Engineer: The target is a predicted nucleotidyltransferase from Gammaproteobacteria, possibly just one domain: MSEQDPVLAKIVELGAADGQLDVVWLYGSRAKGAHAESSDYDLAVAFRDAVEPPLERRLRPELLAQQWADSLGLADDMLSIVDINHAPLPLAMAVIRTGRAIWVRSPLRLAREENRITSMWELDYLYHQRHYGVS

The starting binder is a nanobody, numbered sequentially along its chain: QVQLQESGGGLVQAGGSLRLSCAASGRTDSIEDFGWFRQAPGTEREFVAAIDRKTESTYYADSVKGRFTISIDKAKNTVYLQMNSLKPEDTAVYYCAAFGPVTEGYRYSYWGQGTQVTVSS

A model of the two together, with the target as the first chain:
């Protein structure tokens, strides 16, 4: 077996140990294989439980990213984490279309998020087709 | 580009108070949240407090709840951390942070250079 990216292997371990995550995706240049060794790690996550207050909700992925970057010895700008449930739709679609799930606790949750994002994308596409497409 | 400059750190006796300031400049209209973090020698950075720039709702780490208060003066683009009932374990470099939305794949987190707080017993 060839060696895998040791940073990605540690990310999978961190995801598994965290206890608050159902899915971790890798996306961006590393997921597409178009990366340099110095490229960022762009991650998306599905949190097991919802958090209602908007500030806490926005902070949760940021705090996780800071904790993981420190654990991995990465500079502040080398690791990003977005919450898949609150990412802008184009970003969420890029995650599922061009990224890959690197750790999954709940295959049902993974399927649910992919279906949700695809359905929202299709509705958004149909709206723009009606208003900006062939007339 | 957002730039952050902390001030107000210093030496204080246990039980004392300090107020930290974080002056934000540049394209601050895109910032959603400001926060304070701290780091003691030999430890990882620890979250302290955050504030939503628009609504001014706040969130605190358990270790500082009831003792620290984060606030913002939007007219001056300045975030404050009022630290009361200080303990020796609050000794750290305090960093101001600013968080924007993810757009076009960019991660918007900006950090100040830090200000030292030392609490003596």
């Amino acid at each position: 077996m060839s060696e895998q990216d040791p940073v990605l292997a540690k990310i999978v371990e961190l995801g598994a140990a965290d206890g608050q995550l159902d899915v971790v995706w890798l996306y961006g240049s590393r997921a597409k294989g178009a990366h340099a060794e110095s490229s960022d790690y762009d991650l998306a996550v599905a949190f097991r439980d919802a958090v209602e207050p908007p500030l806490e909700r926005r902070l949760r992925p940021e705090l996780l990213a800071q904790q993981w970057a420190d654990s991995l010895g990465l500079a502040d700008d080398m690791l990003s984490i977005v919450d898949i449930n609150h990412a802008p739709l184009p970003l969420a679609m890029a995650v599922i279309r061009t990224g890959r799930a690197i750790w999954v606790r709940s295959p049902l949750r993974l399927a649910r998020e992919e279906n949700r994002i695809t359905s929202m994308w299709e509705l958004d596409y149909l709206y723009h087709q009606r208003h900006y497409g062939v007339s | 580009q957002v730039q952050l400059q902390e001030s107000g750190g210093g030496l204080v006796q246990a039980g004392g108070s300090l107020r930290l300031s974080c002056a934000a400049s540049g394209r601050t209209d895109s910032i959603e949240d400001f926060g304070w973090f701290r780091q003691a020698p030999g430890t990882e950075r620890e979250f302290v407090a955050a504030i939503d720039r628009k609504t001014e709702s706040t969130y605190y780490a358990d270790s500082v709840k009831g003792r620290f208060t984060i606030s913002i003066d939007k007219a001056k683009n300045t975030v404050y951390l009022q630290m009361n009932s200080l303990k020796p374990e609050d000794t750290a470099v305090y960093y101001c942070a600013a968080f924007g939305p993810v757009t076009e794949g960019y991660r918007y987190s900006y950090w100040g250079q830090g200000t030292q707080v030392t609490v003596s017993s």

How does it sit?

Analyst: Mostly along a target helix. The binder's Glu32, Asp33 and Asp52 form salt bridges with target Arg58, while its Phe37, Phe47, Ala50 and Tyr59 cover a patch formed by target Leu55, Leu59 and Leu63. Framework Arg45 pairs with target Asp70 and Asp76, and CDR3 reaches target Glu62 and Val82. All structures and effects here are computed, from comparisons of predicted interfaces, and none is measured.

Engineer: What happens with Asp33 to Ser in CDR1 and Arg107 to His in CDR3?

Analyst: That is expected to hurt badly, and no reliable pose emerges. Arg107 has no stable contact to lose, so the likelier cause is removing Asp33's salt bridge to target Arg58, though neither mutation is isolated.

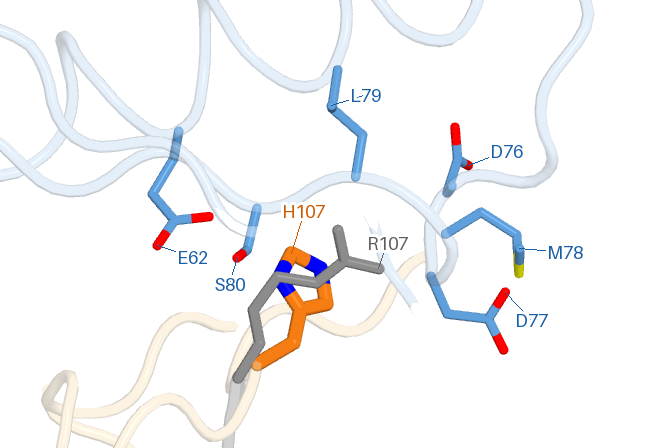
Arg107 to His near target Glu62, Asp76 and Asp77, with the old side chain gray, the new orange and target residues blue. In every panel, a dashed line is a polar contact in that particular model; the text goes by what most predictions agree on, which may be fewer bonds.

Engineer: What about Glu32 to Asn, with Glu104 to Leu and Tyr108 to His in CDR3?

Analyst: This step is expected to help and becomes the current lead. Asn32 gives up the salt bridge, but two previously idle positions engage: Leu104 nestles against target Tyr27, Leu91 and Ala94, and His108 hydrogen-bonds to target Glu62. Binder Arg107 also pairs with target Asp77. Leucine suits that hydrophobic patch, but the credit cannot be divided.

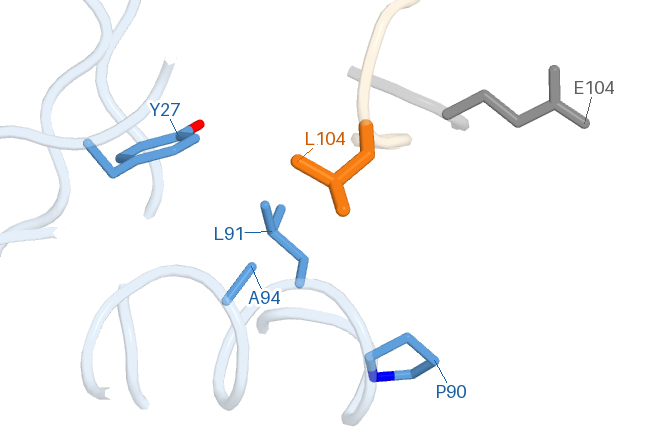
Glu104 to Leu beside target Tyr27, Pro90, Leu91 and Ala94.

Engineer: And Val102 to Pro, in CDR3?

Analyst: It is expected to help, so it joins the lead. Both residues rest on target Val82 and Leu91, leaving the gain unexplained by contacts. Proline may stiffen the loop in a useful shape.

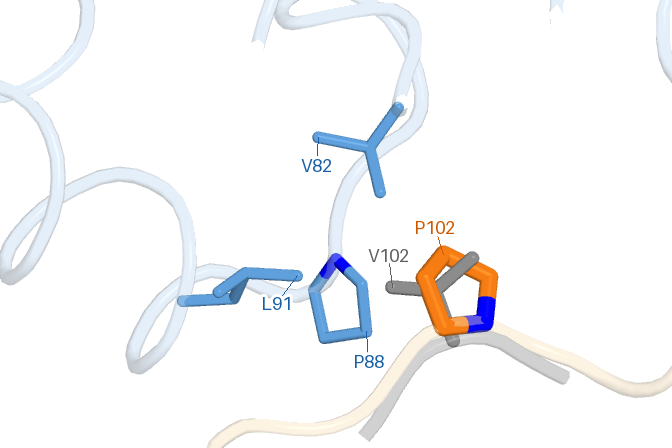
Val102 to Pro beside target Val82, Pro88 and Leu91.

Engineer: Suppose we combine Ala50 to Ser and Tyr59 to Pro in CDR2 with Thr103 to Asp in CDR3?

Analyst: Together they are expected to hurt severely, leaving no trustworthy pose. Binder Ala50 and Tyr59 normally cover target Leu55 and Leu59. Adding a hydroxyl and removing a ring could spoil that packing, while Asp103 puts charge near target Leu91.

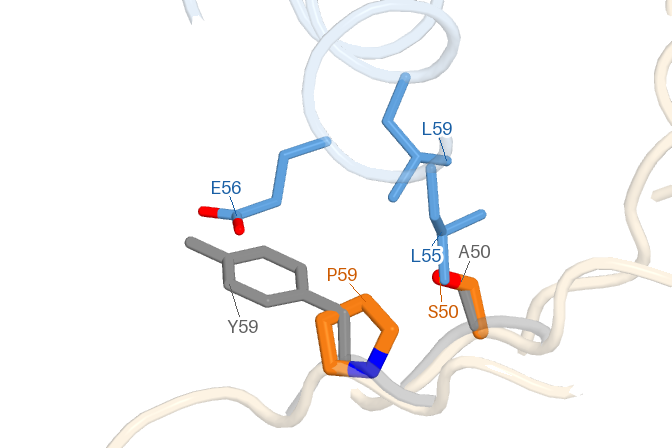
Tyr59 to Pro and Ala50 to Ser, overlaid beside target Leu55, Glu56 and Leu59.

Engineer: How about Ala50 to Ile alone?

Analyst: This is expected to hurt greatly, and the model cannot place the binder confidently. Alanine's methyl already meets target Leu55 and Leu59, probably leaving no room for a branched side chain.

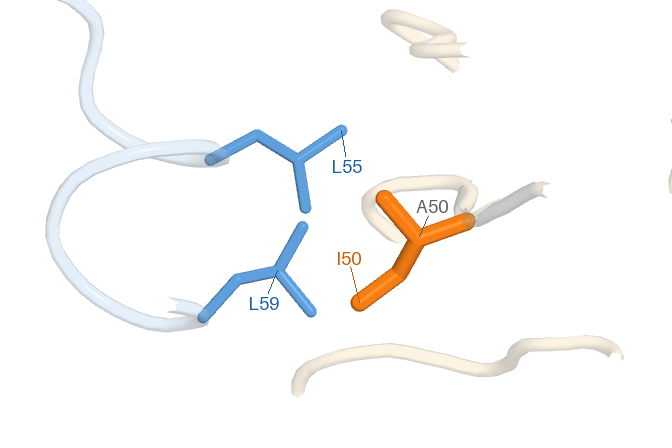
Ala50 to Ile, overlaid beside target Leu55 and Leu59.

Engineer: Within CDR3, what of Phe99 to His, Pro102 to Val and Arg107 to Asn?

Analyst: The combination is expected to hurt a great deal. The pose changes, with His99 meeting target Arg58 and Leu59, whereas Phe99 lay on Leu59 and Glu62. Position 102 leaves its hydrophobic partners, and Asn107 loses the salt bridge to target Asp77. Any of these could contribute.

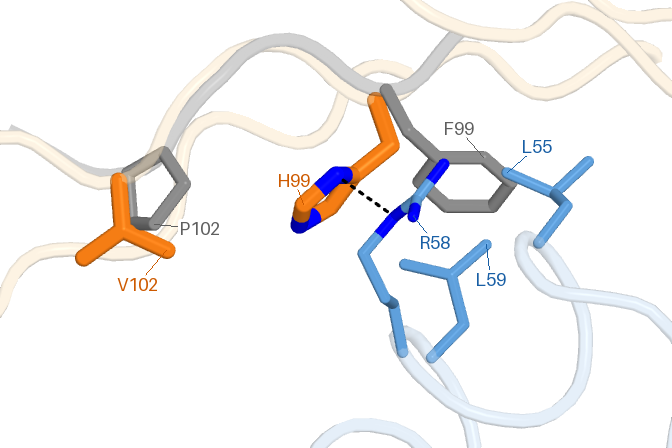
Phe99 to His and Pro102 to Val, overlaid with target Leu55, Arg58 and Leu59.

Engineer: And Asn32 to Pro with Leu104 to Tyr?

Analyst: The pair is expected to hurt. Pro32 loses touch with target Arg58, and Tyr104 trades target Tyr27 and Ala94 for Pro90, keeping Leu91. Binder Phe47 and Ala50 also lose leucine contacts, so the larger ring may be nudging the whole binder.

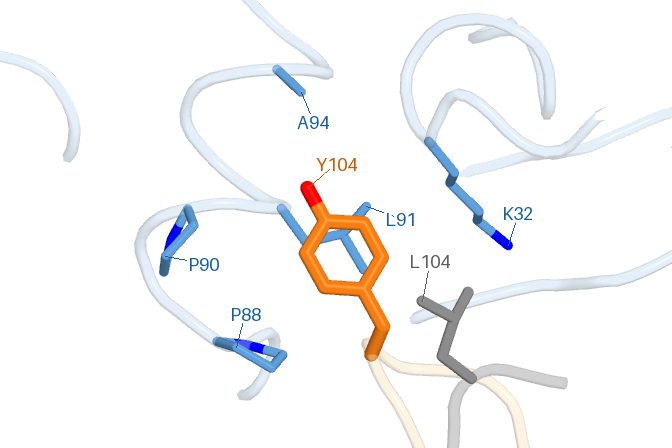
Leu104 to Tyr, overlaid beside target Pro90, Leu91 and Ala94.

Engineer: What about Asp33 to Glu, Phe99 to Tyr and, in CDR2, Asp52 to Val?

Analyst: They are expected to hurt heavily. The binder docks differently: Glu33 still pairs with target Arg58, but Val52 cannot, and Tyr99 leaves target Leu59 and Glu62 for Arg58. Keeping an acid at 33 does not rescue this combination.

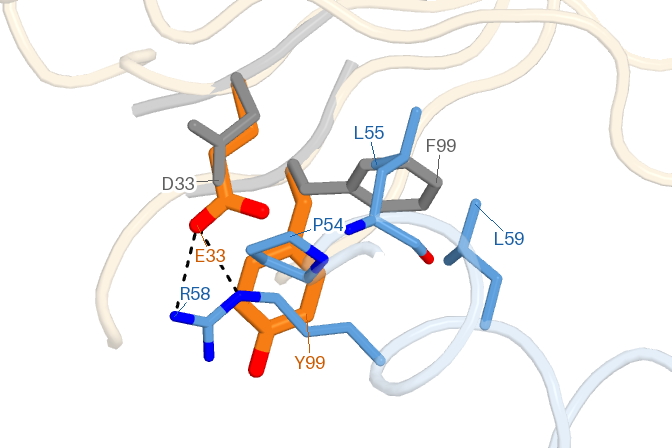
Asp33 to Glu and Phe99 to Tyr, overlaid with target Leu55, Arg58 and Leu59.

Engineer: And the binder's Glu56 to Gly, in CDR2?

Analyst: No real change is expected, and the lead stays. Neither residue makes a lasting contact with the target.

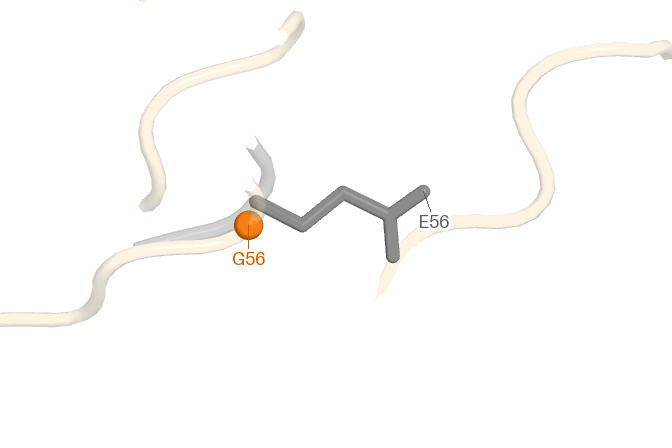
Binder Glu56 to Gly, with no target residue close enough to draw.

Engineer: What does Asp52 to Tyr do?

Analyst: Even alone, it is expected to hurt sharply, with no dependable pose. A neutral ring cannot replace the salt bridge to target Arg58. Valine also lacks that charge, suggesting that this position needs its acid.

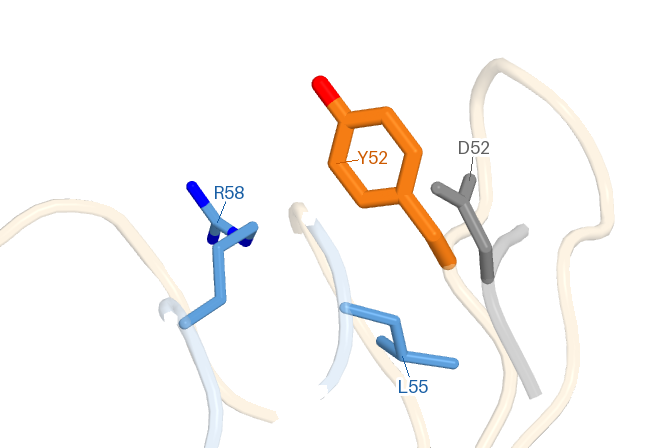
Asp52 to Tyr beside target Leu55 and Arg58.

Engineer: How do Gly100 to Leu and Thr103 to Arg fare in CDR3?

Analyst: They are expected to help, and both enter the current lead. Leu100, like glycine, has no steady partner, and Arg103, like threonine, only grazes target Leu91. Binder His108 gains packing against target Ser80, so the benefit may come indirectly through loop shape.

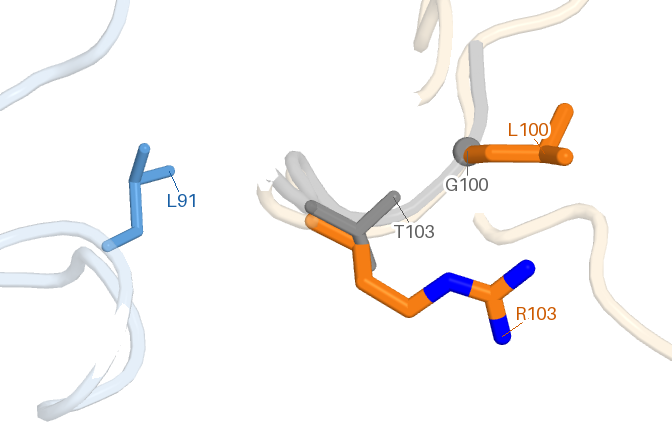
Thr103 to Arg and Gly100 to Leu, shown with target Leu91.

Engineer: And Asp33 to Gly?

Analyst: By itself it is expected to hurt badly. Glycine merely brushes target Arg58, losing both the salt bridge and the packing on target Leu55. Serine and glutamate also appeared in poor designs, so aspartate's charge and length may both matter.

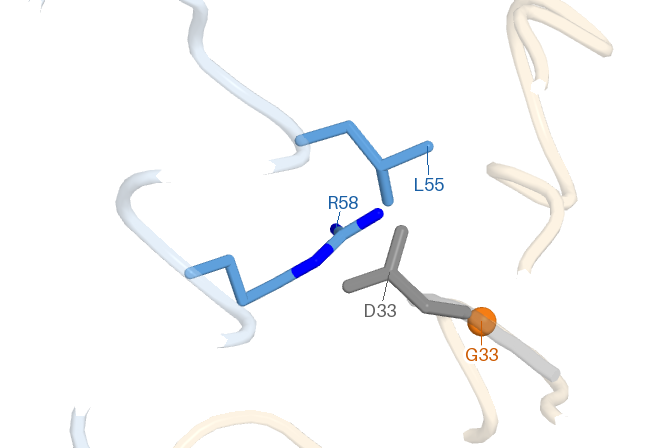
Asp33 to Gly beside target Leu55 and Arg58.

Engineer: What about Asn32 to Arg, with Arg53 to Ala and Lys54 to Ser in CDR2?

Analyst: These are expected to make little difference and are not kept. Arg32 still leans on target Arg58 despite their like charges, and binder positions 53 and 54 remain unengaged. Binder Arg45 loses its salt bridge to target Asp70 without an evident net cost.

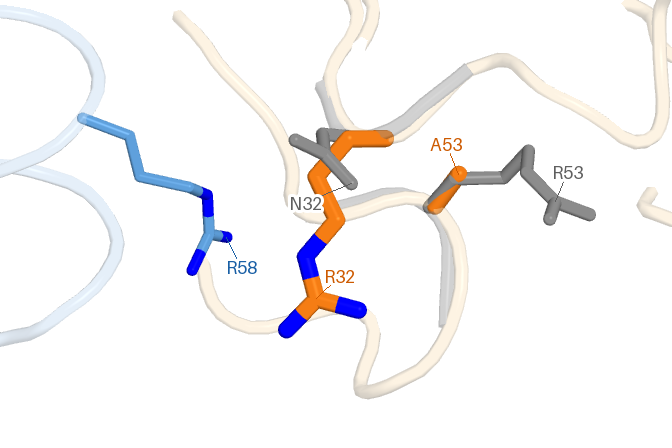
Asn32 to Arg and Arg53 to Ala, shown with target Arg58.

Engineer: And Ala50 to Ser with Arg107 to His?

Analyst: That pairing is expected to hurt substantially. In an altered pose, Ser50 keeps target Leu55 but loses Leu59, and His107 no longer reaches target Asp77. Serine may be too polar for the leucine patch, but neither mutation appears alone.

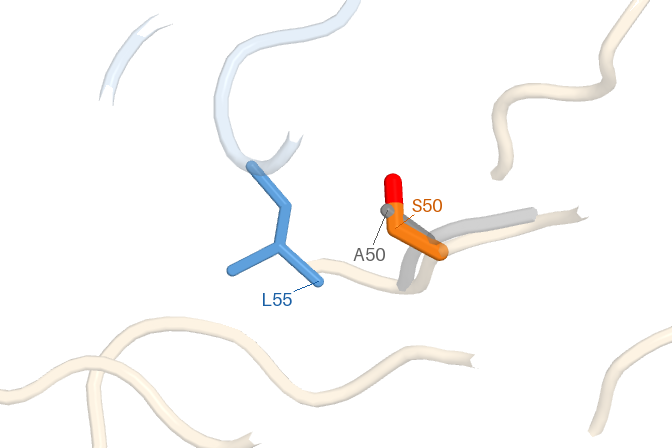
Ala50 to Ser, overlaid beside target Leu55.

Engineer: What of the binder's Thr58 to Gln, in CDR2?

Analyst: The expected effect is neutral, so threonine stays. Either side chain only skims target Leu55.

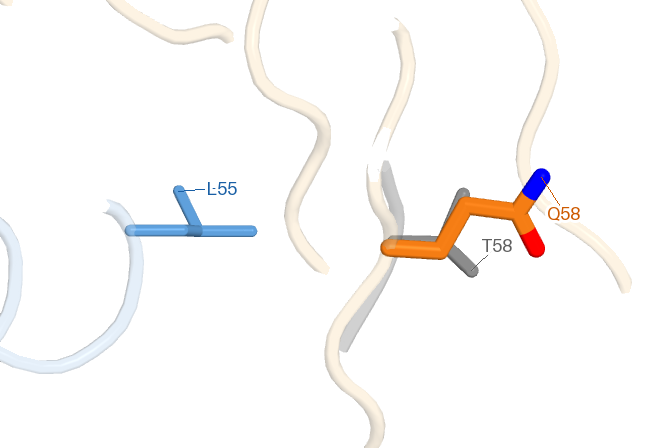
Binder Thr58 to Gln beside target Leu55.

Engineer: And the binder's Tyr59 to Phe?

Analyst: It is expected neither to help nor to hurt, so the lead is unchanged. Both rings lie against target Leu55 and Glu56, suggesting the hydroxyl is dispensable.

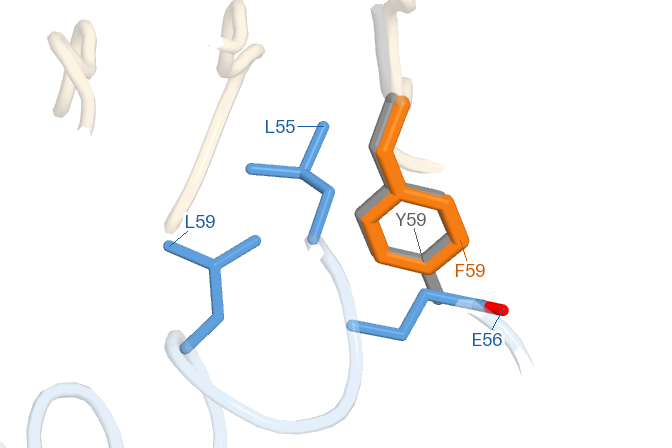
Binder Tyr59 to Phe beside target Leu55, Glu56 and Leu59.

Engineer: Which design comes out best?

Analyst: The one carrying Glu32 to Asn, Gly100 to Leu, Val102 to Pro, Thr103 to Arg, Glu104 to Leu and Tyr108 to His. It is predicted to be far better than the start, with a confidently modelled interface: QVQLQESGGGLVQAGGSLRLSCAASGRTDSINDFGWFRQAPGTEREFVAAIDRKTESTYYADSVKGRFTISIDKAKNTVYLQMNSLKPEDTAVYYCAAFLPPRLGYRHSYWGQGTQVTVSS

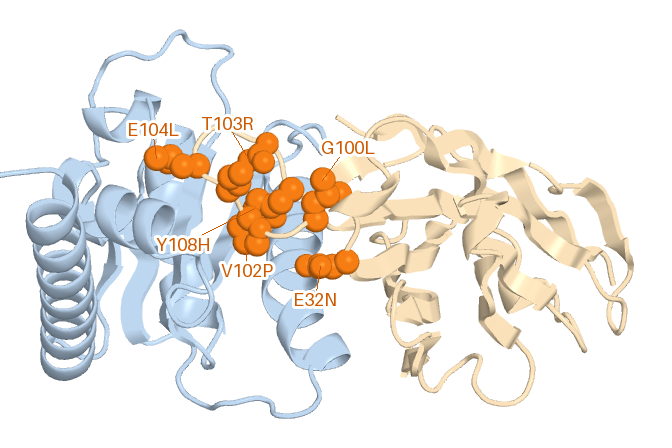
The final complex, with the target pale blue, the binder pale orange and changed side chains as orange spheres.

Engineer: So what does this target want from a binder?

Analyst: The predictions favor aspartates at binder positions 33 and 52 to hold target Arg58. Over the target's helical leucines, they favor a small Ala50 and an aromatic ring at 59, alongside Phe37, Phe47 and Phe99. Binder Arg45 complements target Asp70 and Asp76, although it is never varied.

In CDR3, they favor Pro102 against target Val82 and Leu91. With less certainty, because these change only in combination, they favor Leu104 on target Leu91 and Ala94, His108 by target Glu62, Arg107 by target Asp77, and Leu100 with Arg103. Binder positions 53, 54, 56 and 58 look tolerant. Avoid removing either aspartate, adding bulk at 50 and, more tentatively, introducing polarity at 50 or 99.